# Mutating a minibinder against SPRY domain-containing protein 7

Target, SPRY domain-containing protein 7 (possibly one domain): MGEKYGDRNDVVIVKSGKRICGTGSALSNAPIAQDKAYFEIKLQSTGVWGVGLATKLCDMSTVPLGNNKDSWVIRHDGVLYHNNEEKGKLPEVPQEGDILGLTYDHVELNFFLNGKPLNNPLMGIKGTVFPVFYGQ

Starting minibinder: QEVDPSVPWLQWTMIFYLSSEEAVERLRESARELSESNEDIRAFPSASKLPDGETYKLDIDIYIRQN

The binder's first strand pairs through backbone hydrogen bonds with target Glu40, Lys42, Gln44 and Ser45. Its side chains meet a largely hydrophobic target surface that includes Leu27, Phe39, Ile41, Trp49 and Phe133. The binder's helix and third strand also touch the site.

All structures and effects described here are computed rather than measured. Each trial mutates the parent sequence, the best design so far, which only an improvement replaces.

## Trial 1

Would the Q11N + L18I variant bind less well than the parent sequence?

Prediction: No, about as well. Although the pose shifts, binder Asn11 keeps glutamine's first-strand pairing with target Gln44 and Ser45, plausibly because backbone bonds tolerate a shorter side chain. Binder position 18 makes no lasting contact either way.

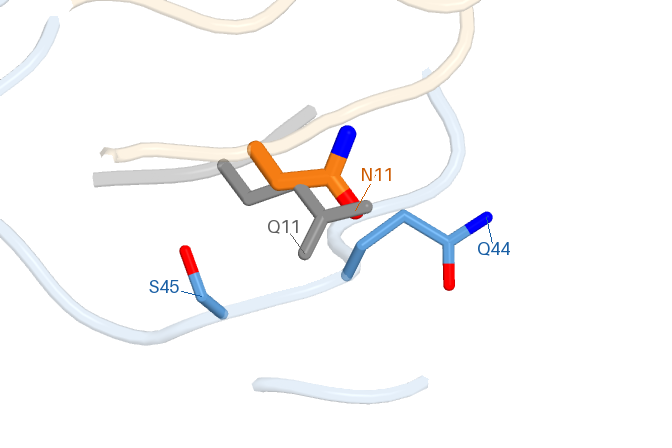
Q11N beside target Gln44 and Ser45, with the old side chain gray, the new one orange and target residues blue. Here and below, any dashes link polar atoms that lie close in one sampled model; a bond that most other predictions lack is treated as absent in the text.

## Trial 2

With F16R, is binding tightened or loosened?

Prediction: Greatly loosened, by the look of it. Binder Phe16, on the first strand, rests against target Leu27, Phe39 and Pro131. With arginine, the binder cannot be placed reliably. This nonpolar patch probably accommodates a charge poorly.

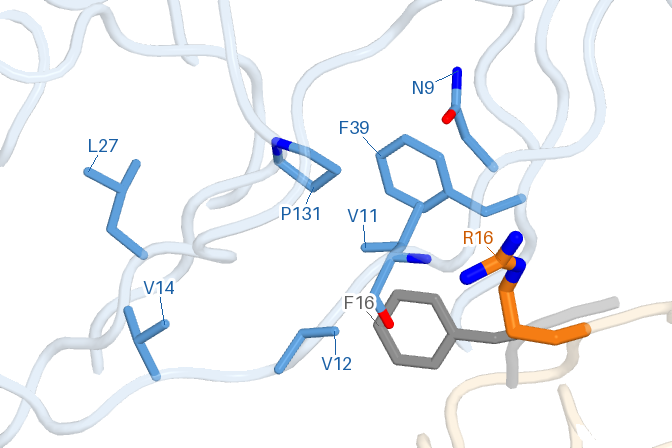
F16R, with target residues including Leu27, Phe39 and Pro131.

## Trial 3

R26A + L34I: keep or toss?

Prediction: Keep; modelled binding improves, making this the parent sequence. In the binder's helix, Arg26 and Leu34 only graze the target, whereas Ala26 settles against target Asn29 and Ile34 against Ser25 and Phe133. Binder Glu33 gains a hydrogen bond to target Asn29, and binder Ile41 and Ile64 reach target Phe133 and Tyr134, respectively. The helix may sit more snugly, though neither mutation can be credited alone.

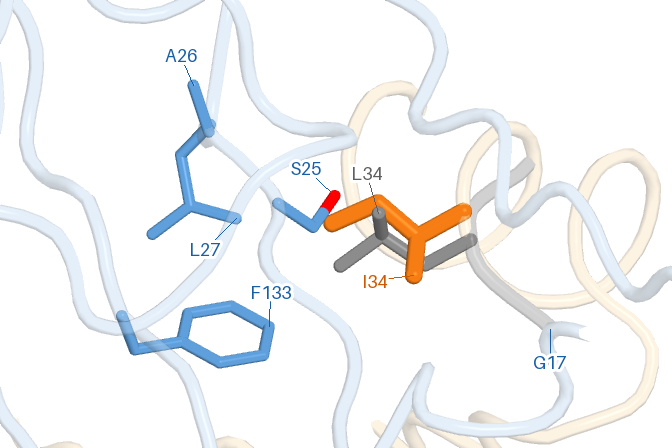
L34I, with target residues including Ser25, Leu27 and Phe133.

## Trial 4

Would F16I + I41A strengthen the binder's grip?

Prediction: No, it weakens the grip sharply. Binder Ile16 retains target Phe39 but loses Leu27 and Pro131. On the binder's second strand, Ala41 gives up target Thr23 and Phe133, and binder Met14 also loses packing. Both smaller side chains may leave hydrophobic surface uncovered.

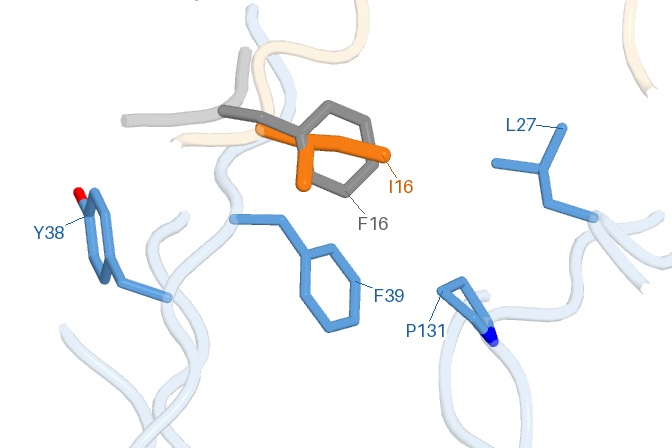
F16I, with target Leu27, Tyr38, Phe39 and Pro131.

## Trial 5

Would the T13R variant bind less well than the parent sequence?

Prediction: No, about as well. On the binder's first strand, Arg13 loses threonine's hydrogen bond to target Gln44 but preserves the backbone pairing with Lys42, which may matter more.

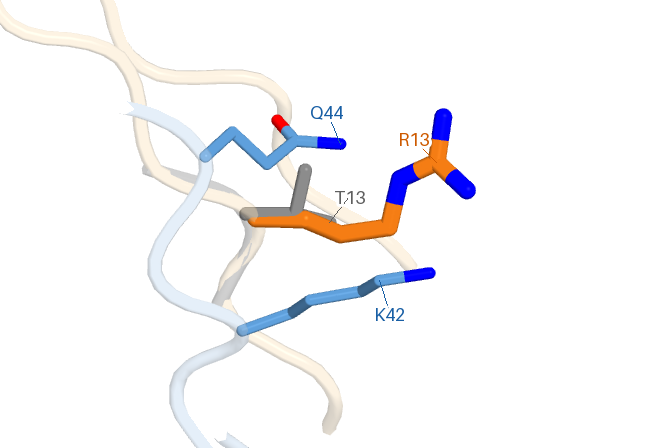
T13R, with target Lys42 and Gln44.

## Trial 6

With T13Q, is binding tightened or loosened?

Prediction: Seemingly neither. Binder Gln13 likewise pairs with target Lys42 and drops the bond to Gln44, again suggesting that bond is dispensable.

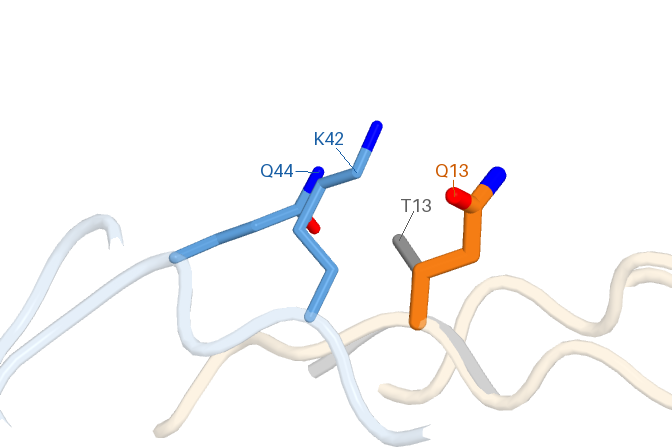
T13Q, with target Lys42 and Gln44.

## Trial 7

L10V: keep or toss?

Prediction: Toss; expected binding worsens. Binder Leu10, on the first strand, leans on target Trp49, while valine merely brushes the Ser45 to Gly47 loop. Binder Met14 also loses target Phe133. Valine is probably too short to reach the tryptophan ring.

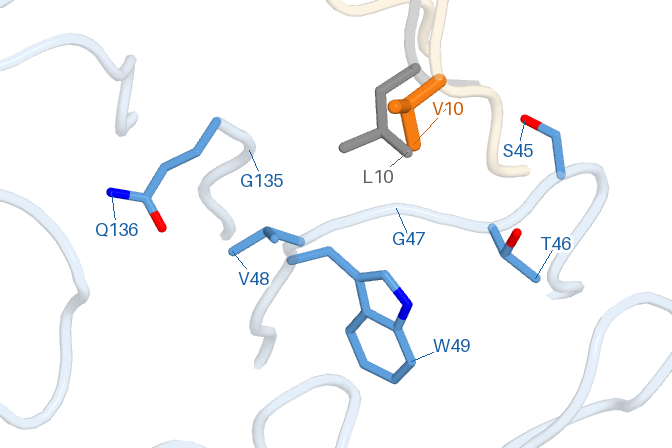
L10V, with target residues including Ser45, Thr46, Gly47 and Trp49.

## Trial 8

Would Q11H strengthen the binder's grip?

Prediction: Yes, it strengthens binding, and His11 joins the parent sequence. Like glutamine, histidine pairs with the backbone of target Gln44 and Ser45 and lies against Gln44. These unchanged contacts do not explain the gain.

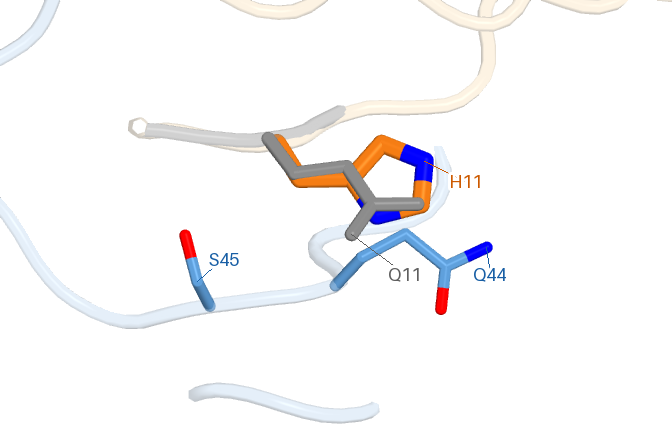
Q11H, with target Gln44 and Ser45.

## Trial 9

Would the I15M + Y17T variant bind less well than the parent sequence?

Prediction: Yes, far less well. On the binder's first strand, Met15 keeps target Glu40 and adds Lys42 and Ile99, but Thr17 loses tyrosine's contact with target Tyr38. The pose shifts, taking binder Met14 and Phe16 off target Leu27, and Phe16 off Pro131. That lost packing may outweigh the additions; either mutation could be responsible.

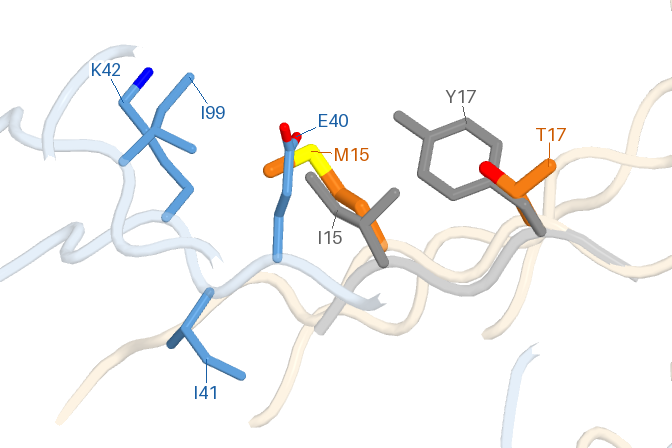
I15M + Y17T near target Glu40, Ile41, Lys42 and Ile99, with the old binder overlaid on the new pose.

## Trial 10

With Y17F + S30K, is binding tightened or loosened?

Prediction: Much loosened, it appears. Binder Phe17 still meets target Tyr38. In the binder's helix, Ser30 touches target Leu27 and hydrogen-bonds to Asn29, whereas Lys30 forms a salt bridge with target Asp10 in a shifted pose. New contacts appear, but binder Met14 and Phe16 lose target Leu27. Lysine may be too long for serine's place, though its effect is not isolated.

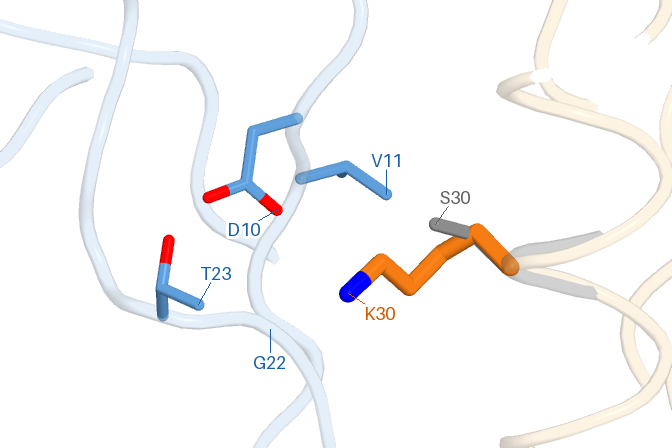
S30K near target Asp10, Val11, Gly22 and Thr23, with the old binder overlaid on the new pose.

## Trial 11

F16H: keep or toss?

Prediction: Toss; computed binding worsens. Binder His16 only skims target Phe39 and loses Leu27 and Pro131. Its smaller, more polar ring seems a poor match for this hydrophobic patch.

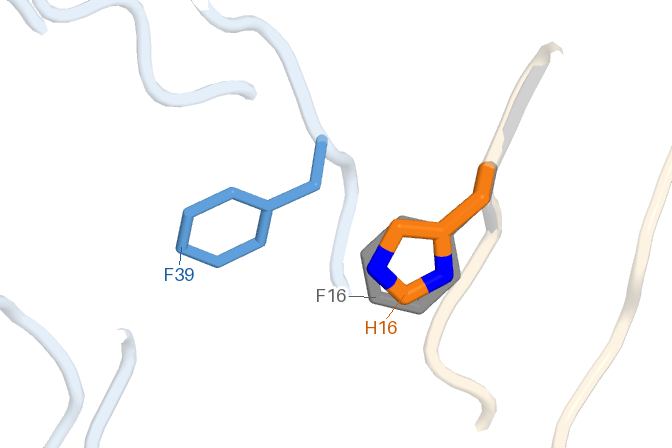
F16H near target Phe39, with the old binder overlaid on the new pose.

## Trial 12

Would W12Y + F16I strengthen the binder's grip?

Prediction: No, it weakens the grip. On the binder's first strand, Tyr12 keeps tryptophan's contacts with target Ile41, Leu43, Trp49 and Phe133 but loses Val51 and Tyr134. Binder Ile16 hardly reaches the target, the pose shifts, and binder Met14, Ala26 and Leu27 lose contacts. Removing Phe16 could account for the decline, so tyrosine's own effect is uncertain.

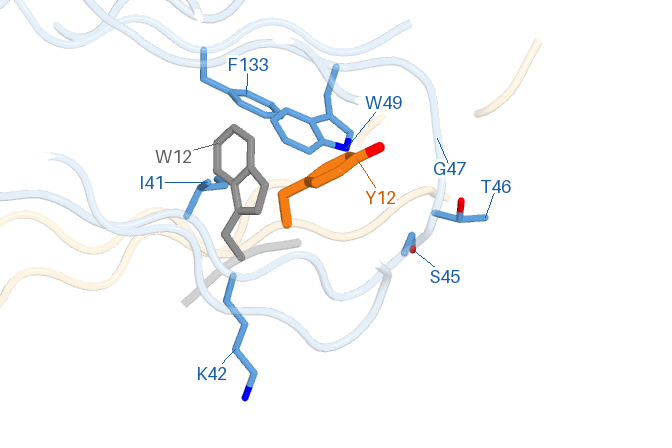
W12Y, with target residues including Ile41, Trp49 and Phe133.

## Trial 13

Would the E29G + E39I variant bind less well than the parent sequence?

Prediction: No, about as well. Before and after, binder helix position 29 only grazes target Asn29, and binder loop position 39 has no stable contact. Added packing of binder Ser30 on target Asn29 and binder Asn67 on target Cys21 brings no evident benefit.

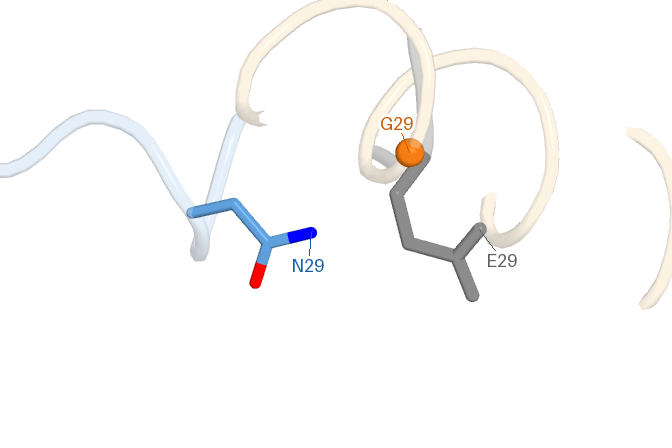
E29G, with target Asn29.

## Trial 14

With Y17L + E33Y, is binding tightened or loosened?

Prediction: Loosened considerably. Binder Leu17 scarcely meets target Tyr38, and Tyr33, in the binder's helix, loses glutamate's hydrogen bond to target Asn29. Binder Ser30 also loses a bond to Asn29, and binder Ile41 leaves target Phe133. Lost aromatic packing and lost polar anchoring may both contribute.

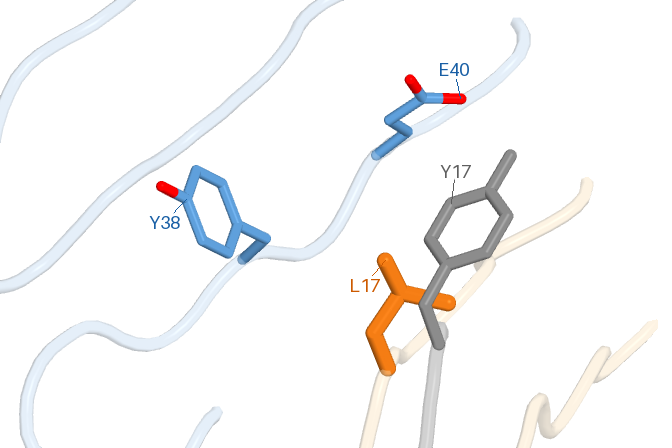
Y17L, with target Tyr38 and Glu40.

## Trial 15

D40N: keep or toss?

Prediction: Either. Modelled binding is essentially unaffected, so the parent sequence stands. Binder loop residue Asp40 forms a salt bridge with target Arg19, while neutral asparagine just brushes target Thr23. The bridge apparently adds little.

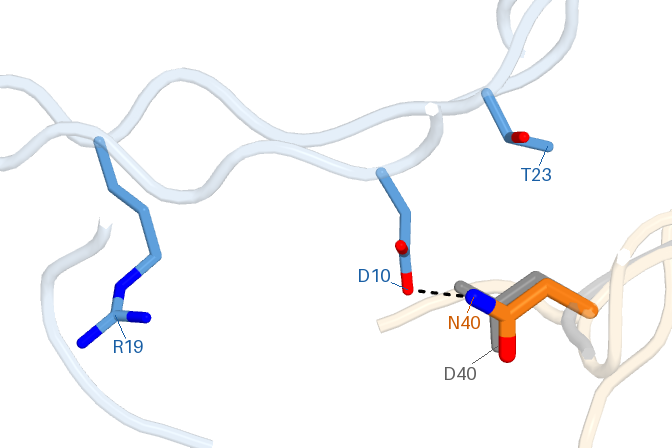
D40N, with target Asp10, Arg19 and Thr23.

## Trial 16

Would T13N + S30K strengthen the binder's grip?

Prediction: No, it weakens the grip severely. Binder Thr13 bonds to target Lys42 and Gln44, and binder Ser30 to target Asn29, but the variant has no dependable placement to compare. Since position 13 tolerates other substitutions, Lys30 is the likelier cause, though unproven.

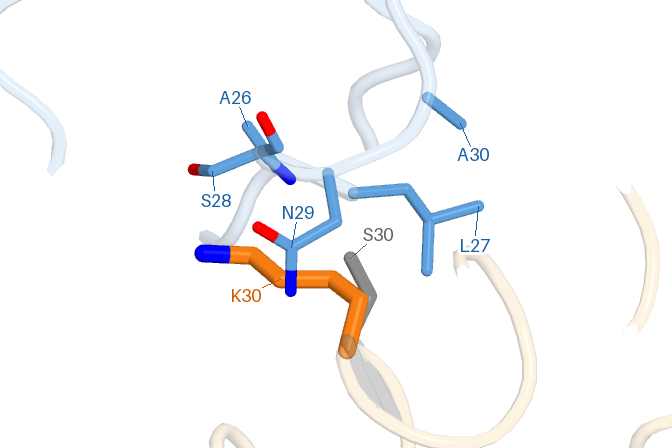
S30K near target Leu27, Ser28 and Asn29, with the variant overlaid on the earlier design's pose.

## Trial 17

Would the W12M variant bind less well than the parent sequence?

Prediction: No, it would bind better, and Met12 is carried forward. Methionine keeps target Ile41, Trp49 and Val51 while giving up Leu43, Phe133 and Tyr134. A flexible nonpolar chain may fit more comfortably than a bulky ring, but the contacts alone do not explain the improvement.

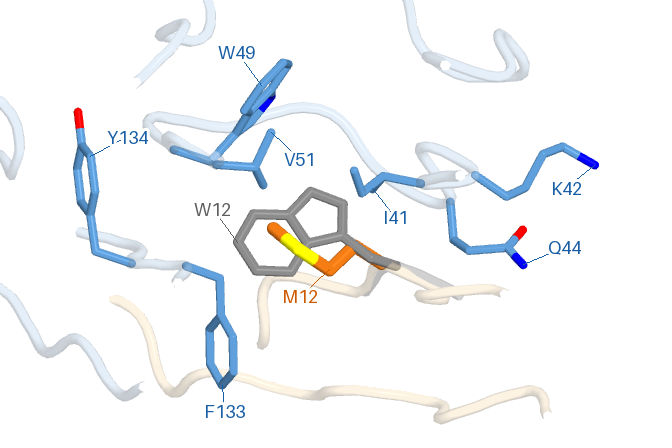
W12M, with target residues including Ile41, Trp49 and Val51.

## Trial 18

With N38S, is binding tightened or loosened?

Prediction: Seemingly neither, so Asn38 stays. This binder loop position trades glancing contact with target Thr23 and Gly24 for equally faint contact with Arg8, suggesting a peripheral role.

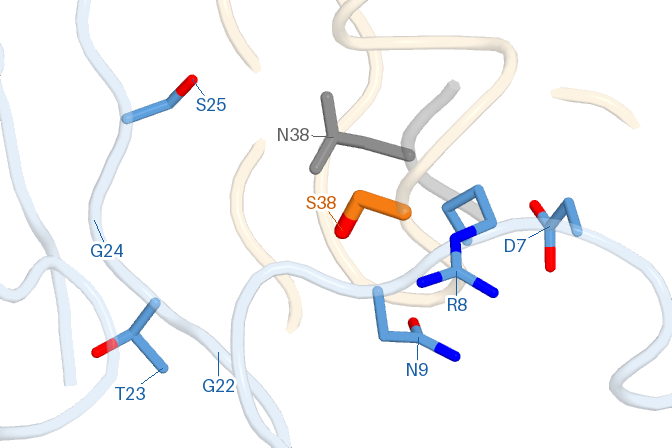
N38S, with target residues including Arg8, Thr23 and Gly24.

## The resulting design

The best design carries Q11H + W12M + R26A + L34I. It is predicted to bind far better than the starting minibinder, through a confidently modelled interface.

Final sequence: QEVDPSVPWLHMTMIFYLSSEEAVEALRESAREISESNEDIRAFPSASKLPDGETYKLDIDIYIRQN

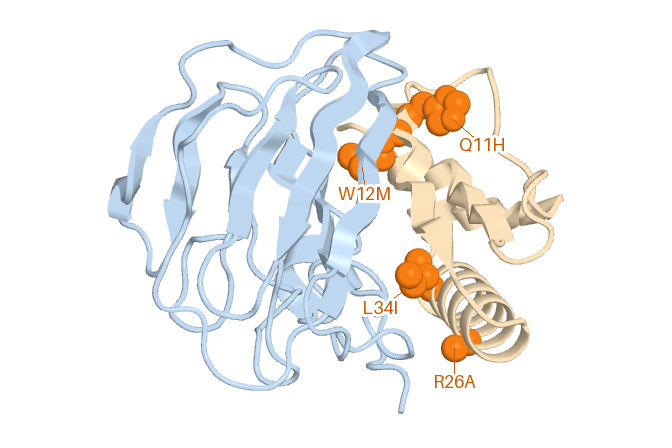
The final complex, with the target pale blue, the binder pale orange and side chains that differ from the start as orange spheres.

## What this target wants from a binder

The predictions favor a strand paired with target Glu40 to Ser45 and carrying hydrophobic side chains: binder Leu10 and Met12 against target Trp49, and binder Met14 and Phe16 against target Leu27 and Phe39. Histidine is preferred at binder position 11, and an aromatic residue at 17 probably helps cover target Tyr38.

In the binder's helix, they favor Ala26 together with Ile34, and a small polar Ser30 facing target Asn29. Binder isoleucines 34, 41, 62 and 64 cover target Phe133. Binder positions 13, 18, 29 and 38 to 40 tolerate the substitutions tried.

The predictions argue against shortening binder Leu10 or making Phe16 smaller, polar or charged. Lys30, Tyr33, Ala41, Met15 and replacements for Tyr17 in the binder also warrant caution, although each appears only alongside another mutation.